The target is copper resistance protein C from Dyella.

Target sequence: MSLRHHFGTFLIAAACTVASLSASAHAILIDSTPKLNDTVSAGHVDMVFTYNSKIDQHRSRIVLVKEDKSETVLTIAANNTKPNELDTHADLTPGTYTIRWQALALDGHITRGDVPFTVTP

Starting nanobody, numbered sequentially along the chain: QVQLQESGGGLVQPGGSLRLSCAASGFTSDYKFWSWVRQAPGEGREWVSTINPSSGSAGYADSVKGRFTIARDNVKNTLYLLMDSLKSDDTAVYYCARMKEGSLLGAYWGQGTQVTVSS

Folding the sequences together gives this model.
Amino acid sequence: MSLRHHFGTFLIAAACTVASLSASAHAILIDSTPKLNDTVSAGHVDMVFTYNSKIDQHRSRIVLVKEDKSETVLTIAANNTKPNELDTHADLTPGTYTIRWQALALDGHITRGDVPFTVTP
Amino acid sequence: QVQLQESGGGLVQPGGSLRLSCAASGFTSDYKFWSWVRQAPGEGREWVSTINPSSGSAGYADSVKGRFTIARDNVKNTLYLLMDSLKSDDTAVYYCARMKEGSLLGAYWGQGTQVTVSS
């Protein structure tokens, strides 16, 4: 009887504790390769997106948007020793591209943004 | 034309407090985020805090959590950084940045305000 009341009280207190974690850092993009509006050579293009804090690399998403507006979800490299980065790559022909990124911060916040760039021969 | 103007910096003793302000004008509604970023002498820029004005969600660098509070006044179109328990390591130029998305790339930056924490 008394143990159930103490357990119930603990659950209410635990819920309040979880709410206080909302003051954690957002995943804000602070640097990228390609840089915003950069020009890179055609062929194999390595891409790195650097954030202000640790991110969930497995649940974050990188989408390549092409000139014709078609989209390709790029594979994010697993097991990165830099937990604040998303690493990916693509083989690209000349054209105009936009990376549409979505980063999941470890505290559960999602941020989004675009990085346009150009590929030349 | 867009403008950002920081103010409220100064000289303060360790353990002291300051409130920085960043007045904004000319920004369209597609500017989704406000940030504070600082640069200590001889160092690169360090992200300090970001607020999403639409959700009210705020994030802080580990170095300032529990000491700094980011806030906004949408009527005055002004961003604040309330700094408590200041340390010598907080000495820097503090910049306000206005961002269209969750990226400091392509942000508009103010000219900065100097904060100096010394005994």

All structures and outcomes here are computed predictions, and none has been tested by experiment.

## Variant 1: S103R

Should the binder carry S103R, its predicted affinity for the target falls sharply. In CDR3, S103 rests against target L29, whereas with arginine the binder has no reliable placement. A long, charged side chain probably fits poorly beside this leucine. The starting design remains the running best.

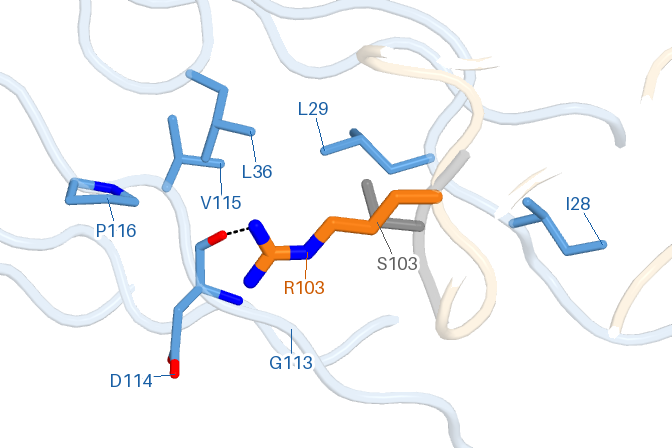
S103R near target L29, L36 and D114, with the old side chain gray, the new one orange and target residues blue. Throughout, dashed lines are the polar contacts of just the one model drawn; a bond that most other predictions lack is treated as absent in the text.

## Variant 2: N52R

Next to the running best, the N52R variant is predicted to bind the target better. Binder N52, in CDR2, has no consistent contact, and arginine only grazes target H26. So light a contact does not explain the gain. N52R is carried forward.

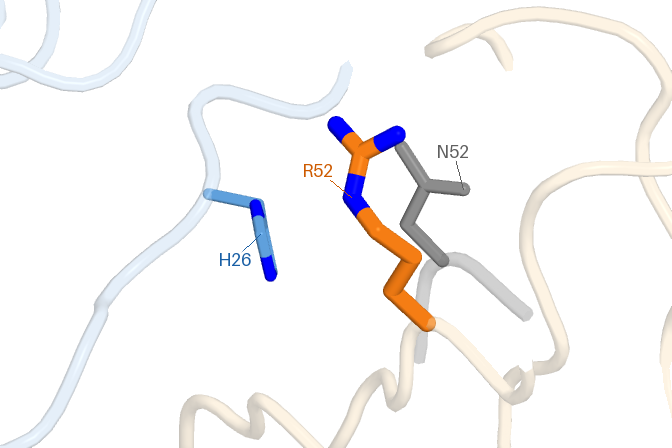
N52R beside target H26.

## Variant 3: E101Y

Introducing E101Y is expected to lower binding. In CDR3, E101 lies against target G113 and hydrogen-bonds to the backbone of target D114, despite their like charges. Tyrosine loses that bond and only brushes target R112 and G113. Binder G102 also loses its backbone bond to target R112, and L104 leaves target I28, suggesting that the ring disturbs the loop. E101 stays.

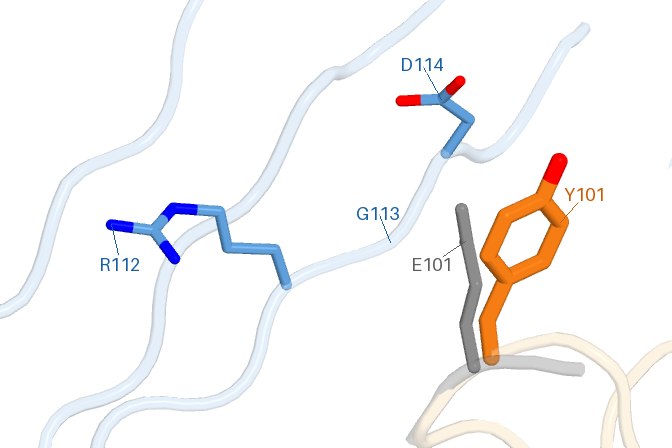
E101Y with target R112, G113 and D114.

## Variant 4: G59E

With G59E in the binder, modelled affinity drops steeply. G59, in CDR2, skims target S24 and A25. Glutamate presses against both and H26, and hydrogen-bonds to the A25 backbone, while binder W47 gains contact with target I30. However, binder S57, G102 and L104 lose their links to target H26, R112 and I28, respectively. Making room for the side chain seems to shift the binder, so G59 is retained.

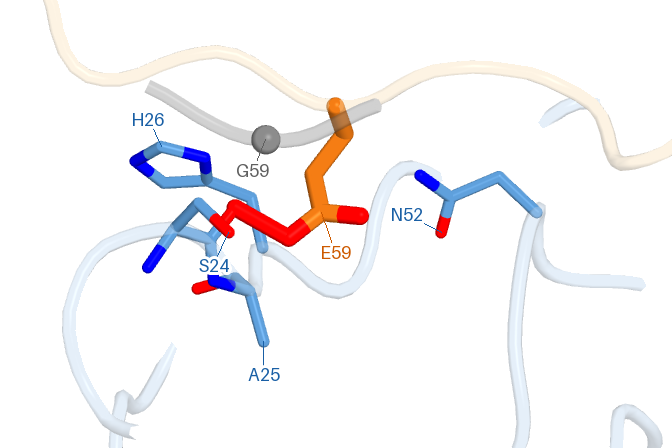
G59E with target S24, A25 and H26.

## Variant 5: L105W

Compared with the running best, the L105W variant is predicted to bind far worse. L105, in CDR3, nestles against target L29, D31 and L36, but tryptophan leaves the binding arrangement uncertain. The indole may be too large for this partly hydrophobic patch. The mutation is dropped.

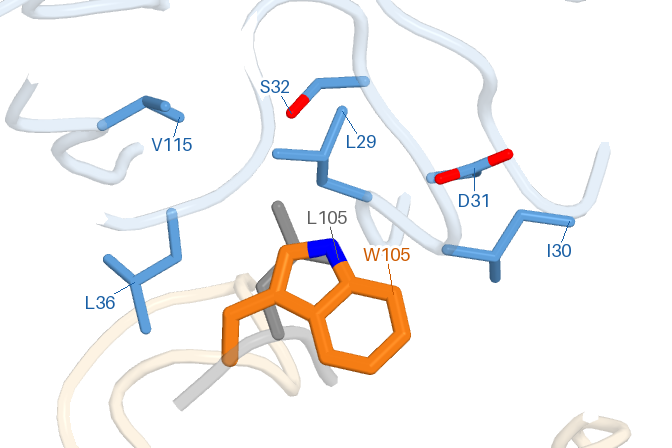
L105W among target L29, D31 and L36.

## Variant 6: L105Y

Introducing L105Y lowers computed binding. Tyrosine keeps leucine's partners, adds target S32, K35 and V115, and hydrogen-bonds to both the backbone and side chain of S32. Meanwhile binder G102, S103 and L104 lose their links to target R112, L29 and I28, respectively. The ring's local gains appear to come at the expense of the neighbouring loop residues. L105 stays.

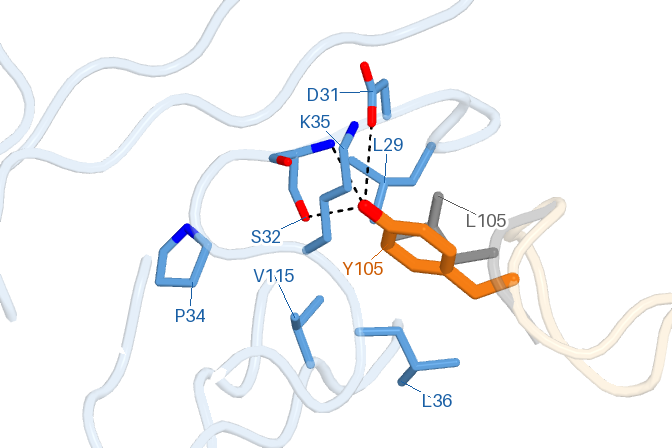
L105Y with target L29, D31, S32, K35, L36 and V115.

## Variant 7: F33N

Should the binder carry F33N, its affinity is predicted to fall greatly. F33, in CDR1, leans on target H26, and with asparagine no dependable complex emerges. A small polar amide probably cannot replace the broad surface that phenylalanine offers the histidine. F33 is kept.

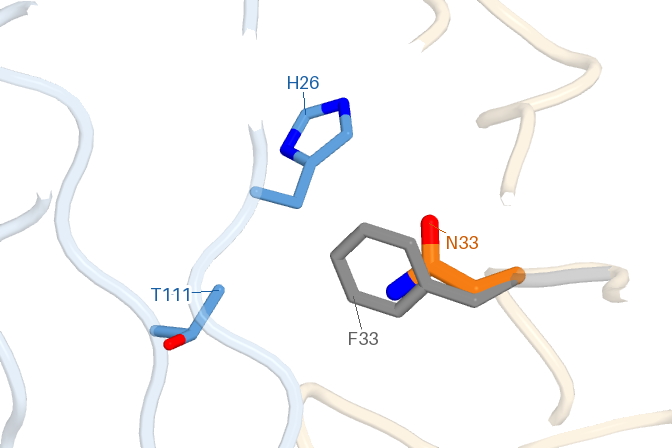
F33N laid onto the earlier design's pose, with target H26 and T111.

## Variant 8: T50N

Next to the running best, the T50N variant is expected to bind worse. T50, in CDR2, sits against target I28, while asparagine makes only glancing contact with target H26 and I28. Threonine's methyl group likely suits the nonpolar isoleucine better than an amide does. T50 remains.

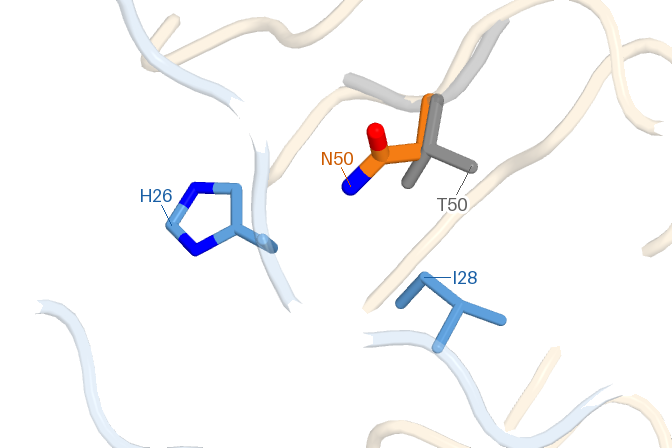
T50N beside target H26 and I28.

## Variant 9: E101H

Introducing E101H weakens predicted binding. Histidine gives up glutamate's packing against target G113 and its bond to the target D114 backbone, merely skimming R112 and G113. As with tyrosine, a ring seems unable to put a hydrogen-bonding group where the flexible glutamate does. The running best is unchanged.

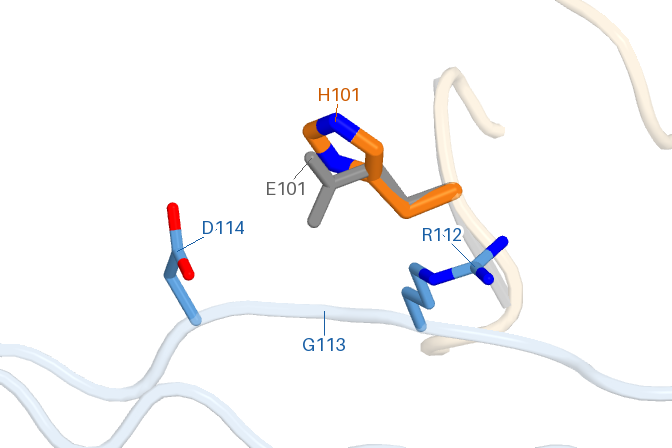
E101H with target R112, G113 and D114.

## Variant 10: G59Y

If the binder carries G59Y, its computed affinity falls sharply. Where glycine lightly meets target S24 and A25, tyrosine lies against S24 and H26. Binder T50 and M99 both lose target I28, and S57 loses its hydrogen bond to target H26. As with glutamate, added bulk appears to pry other contacts apart. G59 stays.

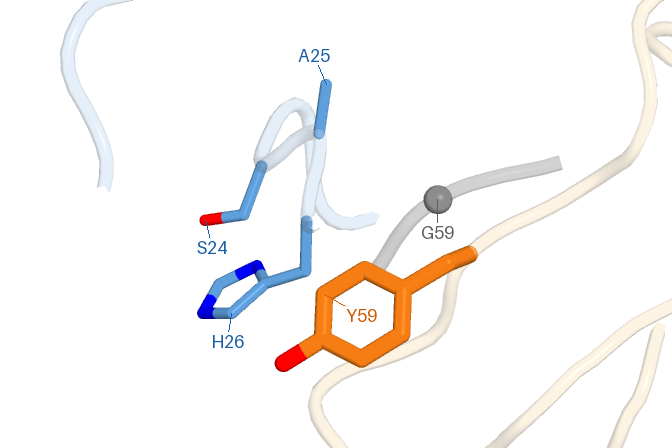
G59Y with target S24, A25 and H26.

## Variant 11: A58K

Set against the running best, the A58K variant is predicted to bind about equally well. In CDR2, alanine grazes target S24, A25 and H26, and lysine is similarly loose against A23, S24 and H26. Binder R52 gains a hydrogen bond to the target I110 backbone as S57 loses its bond to target H26. The position seems peripheral enough to tolerate lysine, but the mutation is not carried forward.

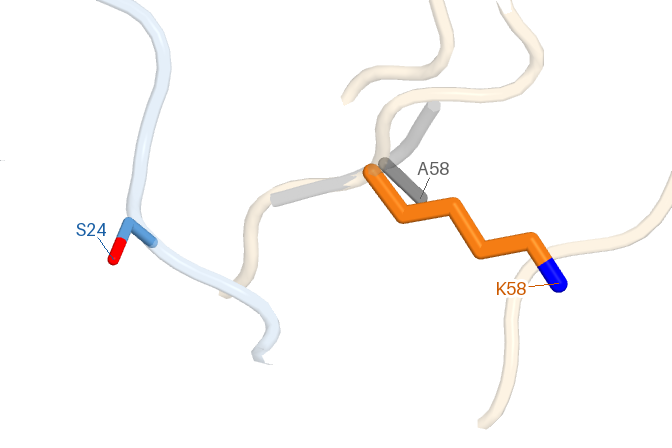
A58K near target S24.

## Variant 12: L104W

Introducing L104W is expected to reduce binding severely. L104, in CDR3, fits against target I28 and I30 while its backbone hydrogen-bonds to that of target L29. With tryptophan, the binder cannot be placed with any certainty. The larger side chain may keep the two backbones from pairing. L104 is retained.

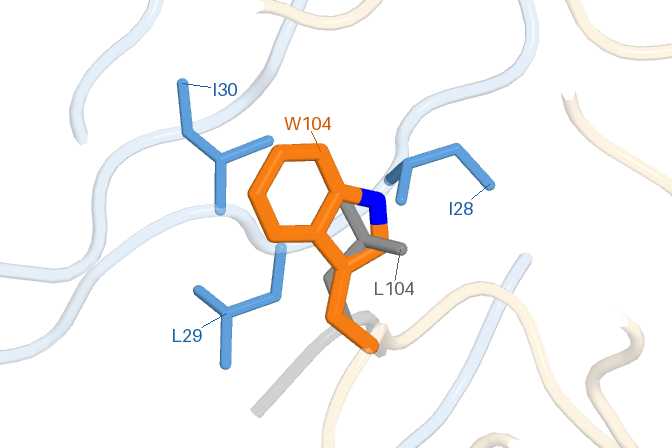
L104W with target I28, L29 and I30.

## Variant 13: E101Q

Should the binder carry E101Q, its predicted affinity rises. Glutamine preserves the contact with target G113 and the bond to the target D114 backbone, and adds a hydrogen bond to the D114 side chain. A neutral amide of similar shape plausibly turns charge repulsion into attraction, while keeping the fit that the rings lose. Although binder F33 and S57 lose their contacts with target H26, E101Q joins N52R in the running best.

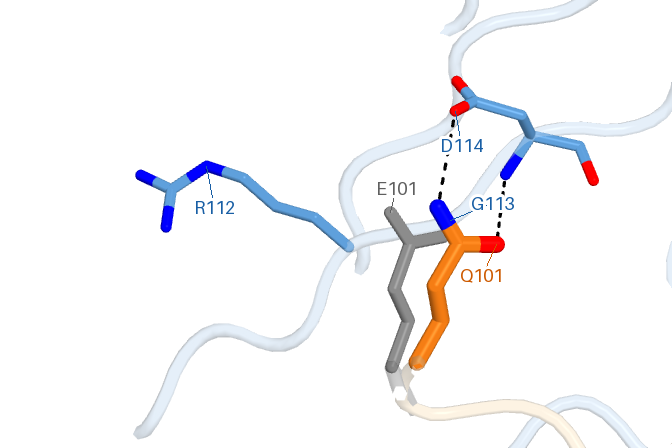
E101Q with target R112, G113 and D114.

## Variant 14: G59Y

Next to the running best, which now includes Q101, the G59Y variant is modelled as binding far worse. Glycine only brushes target S24 and H26; tyrosine packs against H26 and hydrogen-bonds to it, and binder L104 gains target I30. Yet binder T50 and M99 again lose target I28, and G102 loses its backbone bond to target R112. The repeat suggests a lack of room at this position, and G59 stays.

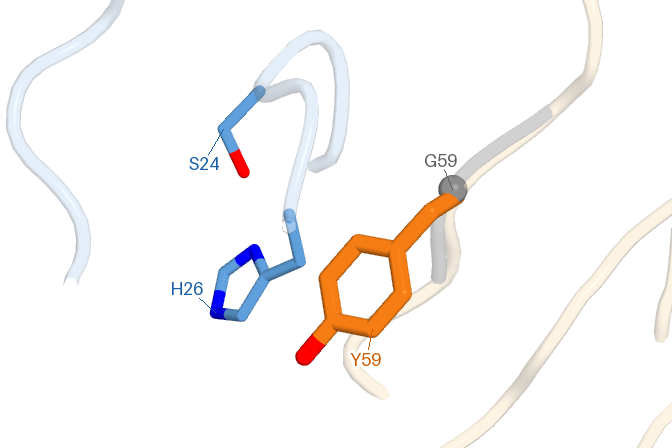
G59Y with target S24 and H26, the old binder laid onto the new pose.

## Variant 15: R52W

Introducing R52W is predicted to lower binding. R52 has no persistent target contact in the running best, whereas tryptophan settles against target H26 and I28. The contacts do not account for this preference for arginine. R52 is kept.

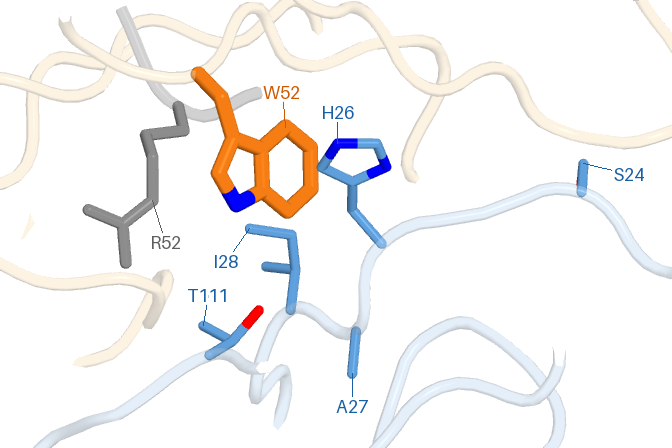
R52W with target H26, I28 and T111.

## Variant 16: G102A

With G102A in the binder, expected affinity rises. In CDR3, G102 forms backbone hydrogen bonds with target L29 and R112. Alanine keeps the first, loses the second and packs against target T111. Binder S57 regains its bond to target H26, L104 trades target I28 for I30, and M99 loses target I28. The methyl group may fill a small space by T111 and stiffen the loop. G102A is carried forward.

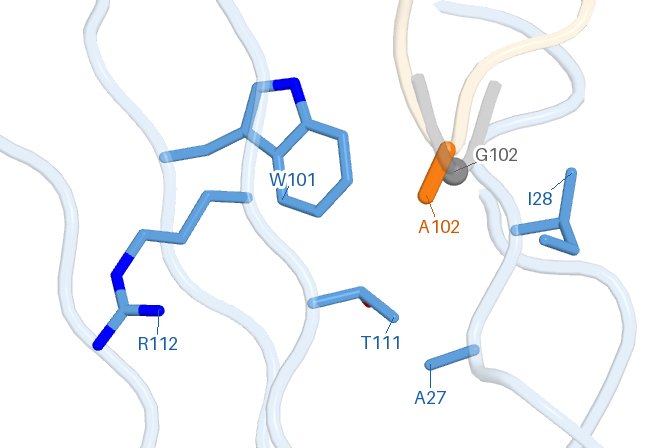
G102A with target I28, T111 and R112.

## Final design

The best design overall is N52R/E101Q/G102A. It is predicted to bind far better than the start, with a confidently modelled interface.

Final sequence: QVQLQESGGGLVQPGGSLRLSCAASGFTSDYKFWSWVRQAPGEGREWVSTIRPSSGSAGYADSVKGRFTIARDNVKNTLYLLMDSLKSDDTAVYYCARMKQASLLGAYWGQGTQVTVSS

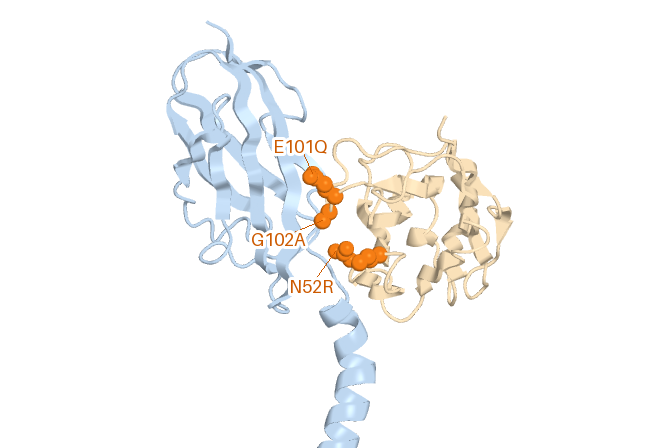
The whole final complex, with the target pale blue, the binder pale orange and the N52R/E101Q/G102A side chains as orange spheres.

## What this target wants

The predictions favor a CDR3 that pairs its backbone with target L29 through binder positions 102 and 104. Alanine is preferred to glycine at 102, beside target T111, and serine to arginine at 103. Leucine suits both 104, against target I30, and 105, against target L29, D31 and L36. At 101, the favored side chain is a flexible, neutral amide that can hydrogen-bond to target D114.

Elsewhere in the binder, the predictions favor threonine at 50 against target I28, phenylalanine at 33 and arginine at 52, although the last two show no steady contact in the final complex. Glycine is preferred at 59, where its backbone ends up bonded to that of target S24. Binder S57 hydrogen-bonds to target H26, and framework W47 and K65 rest on target N52 and S22, but no variant tests these positions.

The predictions argue against rings at binder positions 101, 104 and 105, a negative charge beside target D114, bulk at 59, and asparagine at 33 or 50. Extra contacts at one residue are a poor guide to predicted affinity, particularly when contacts elsewhere are lost in exchange.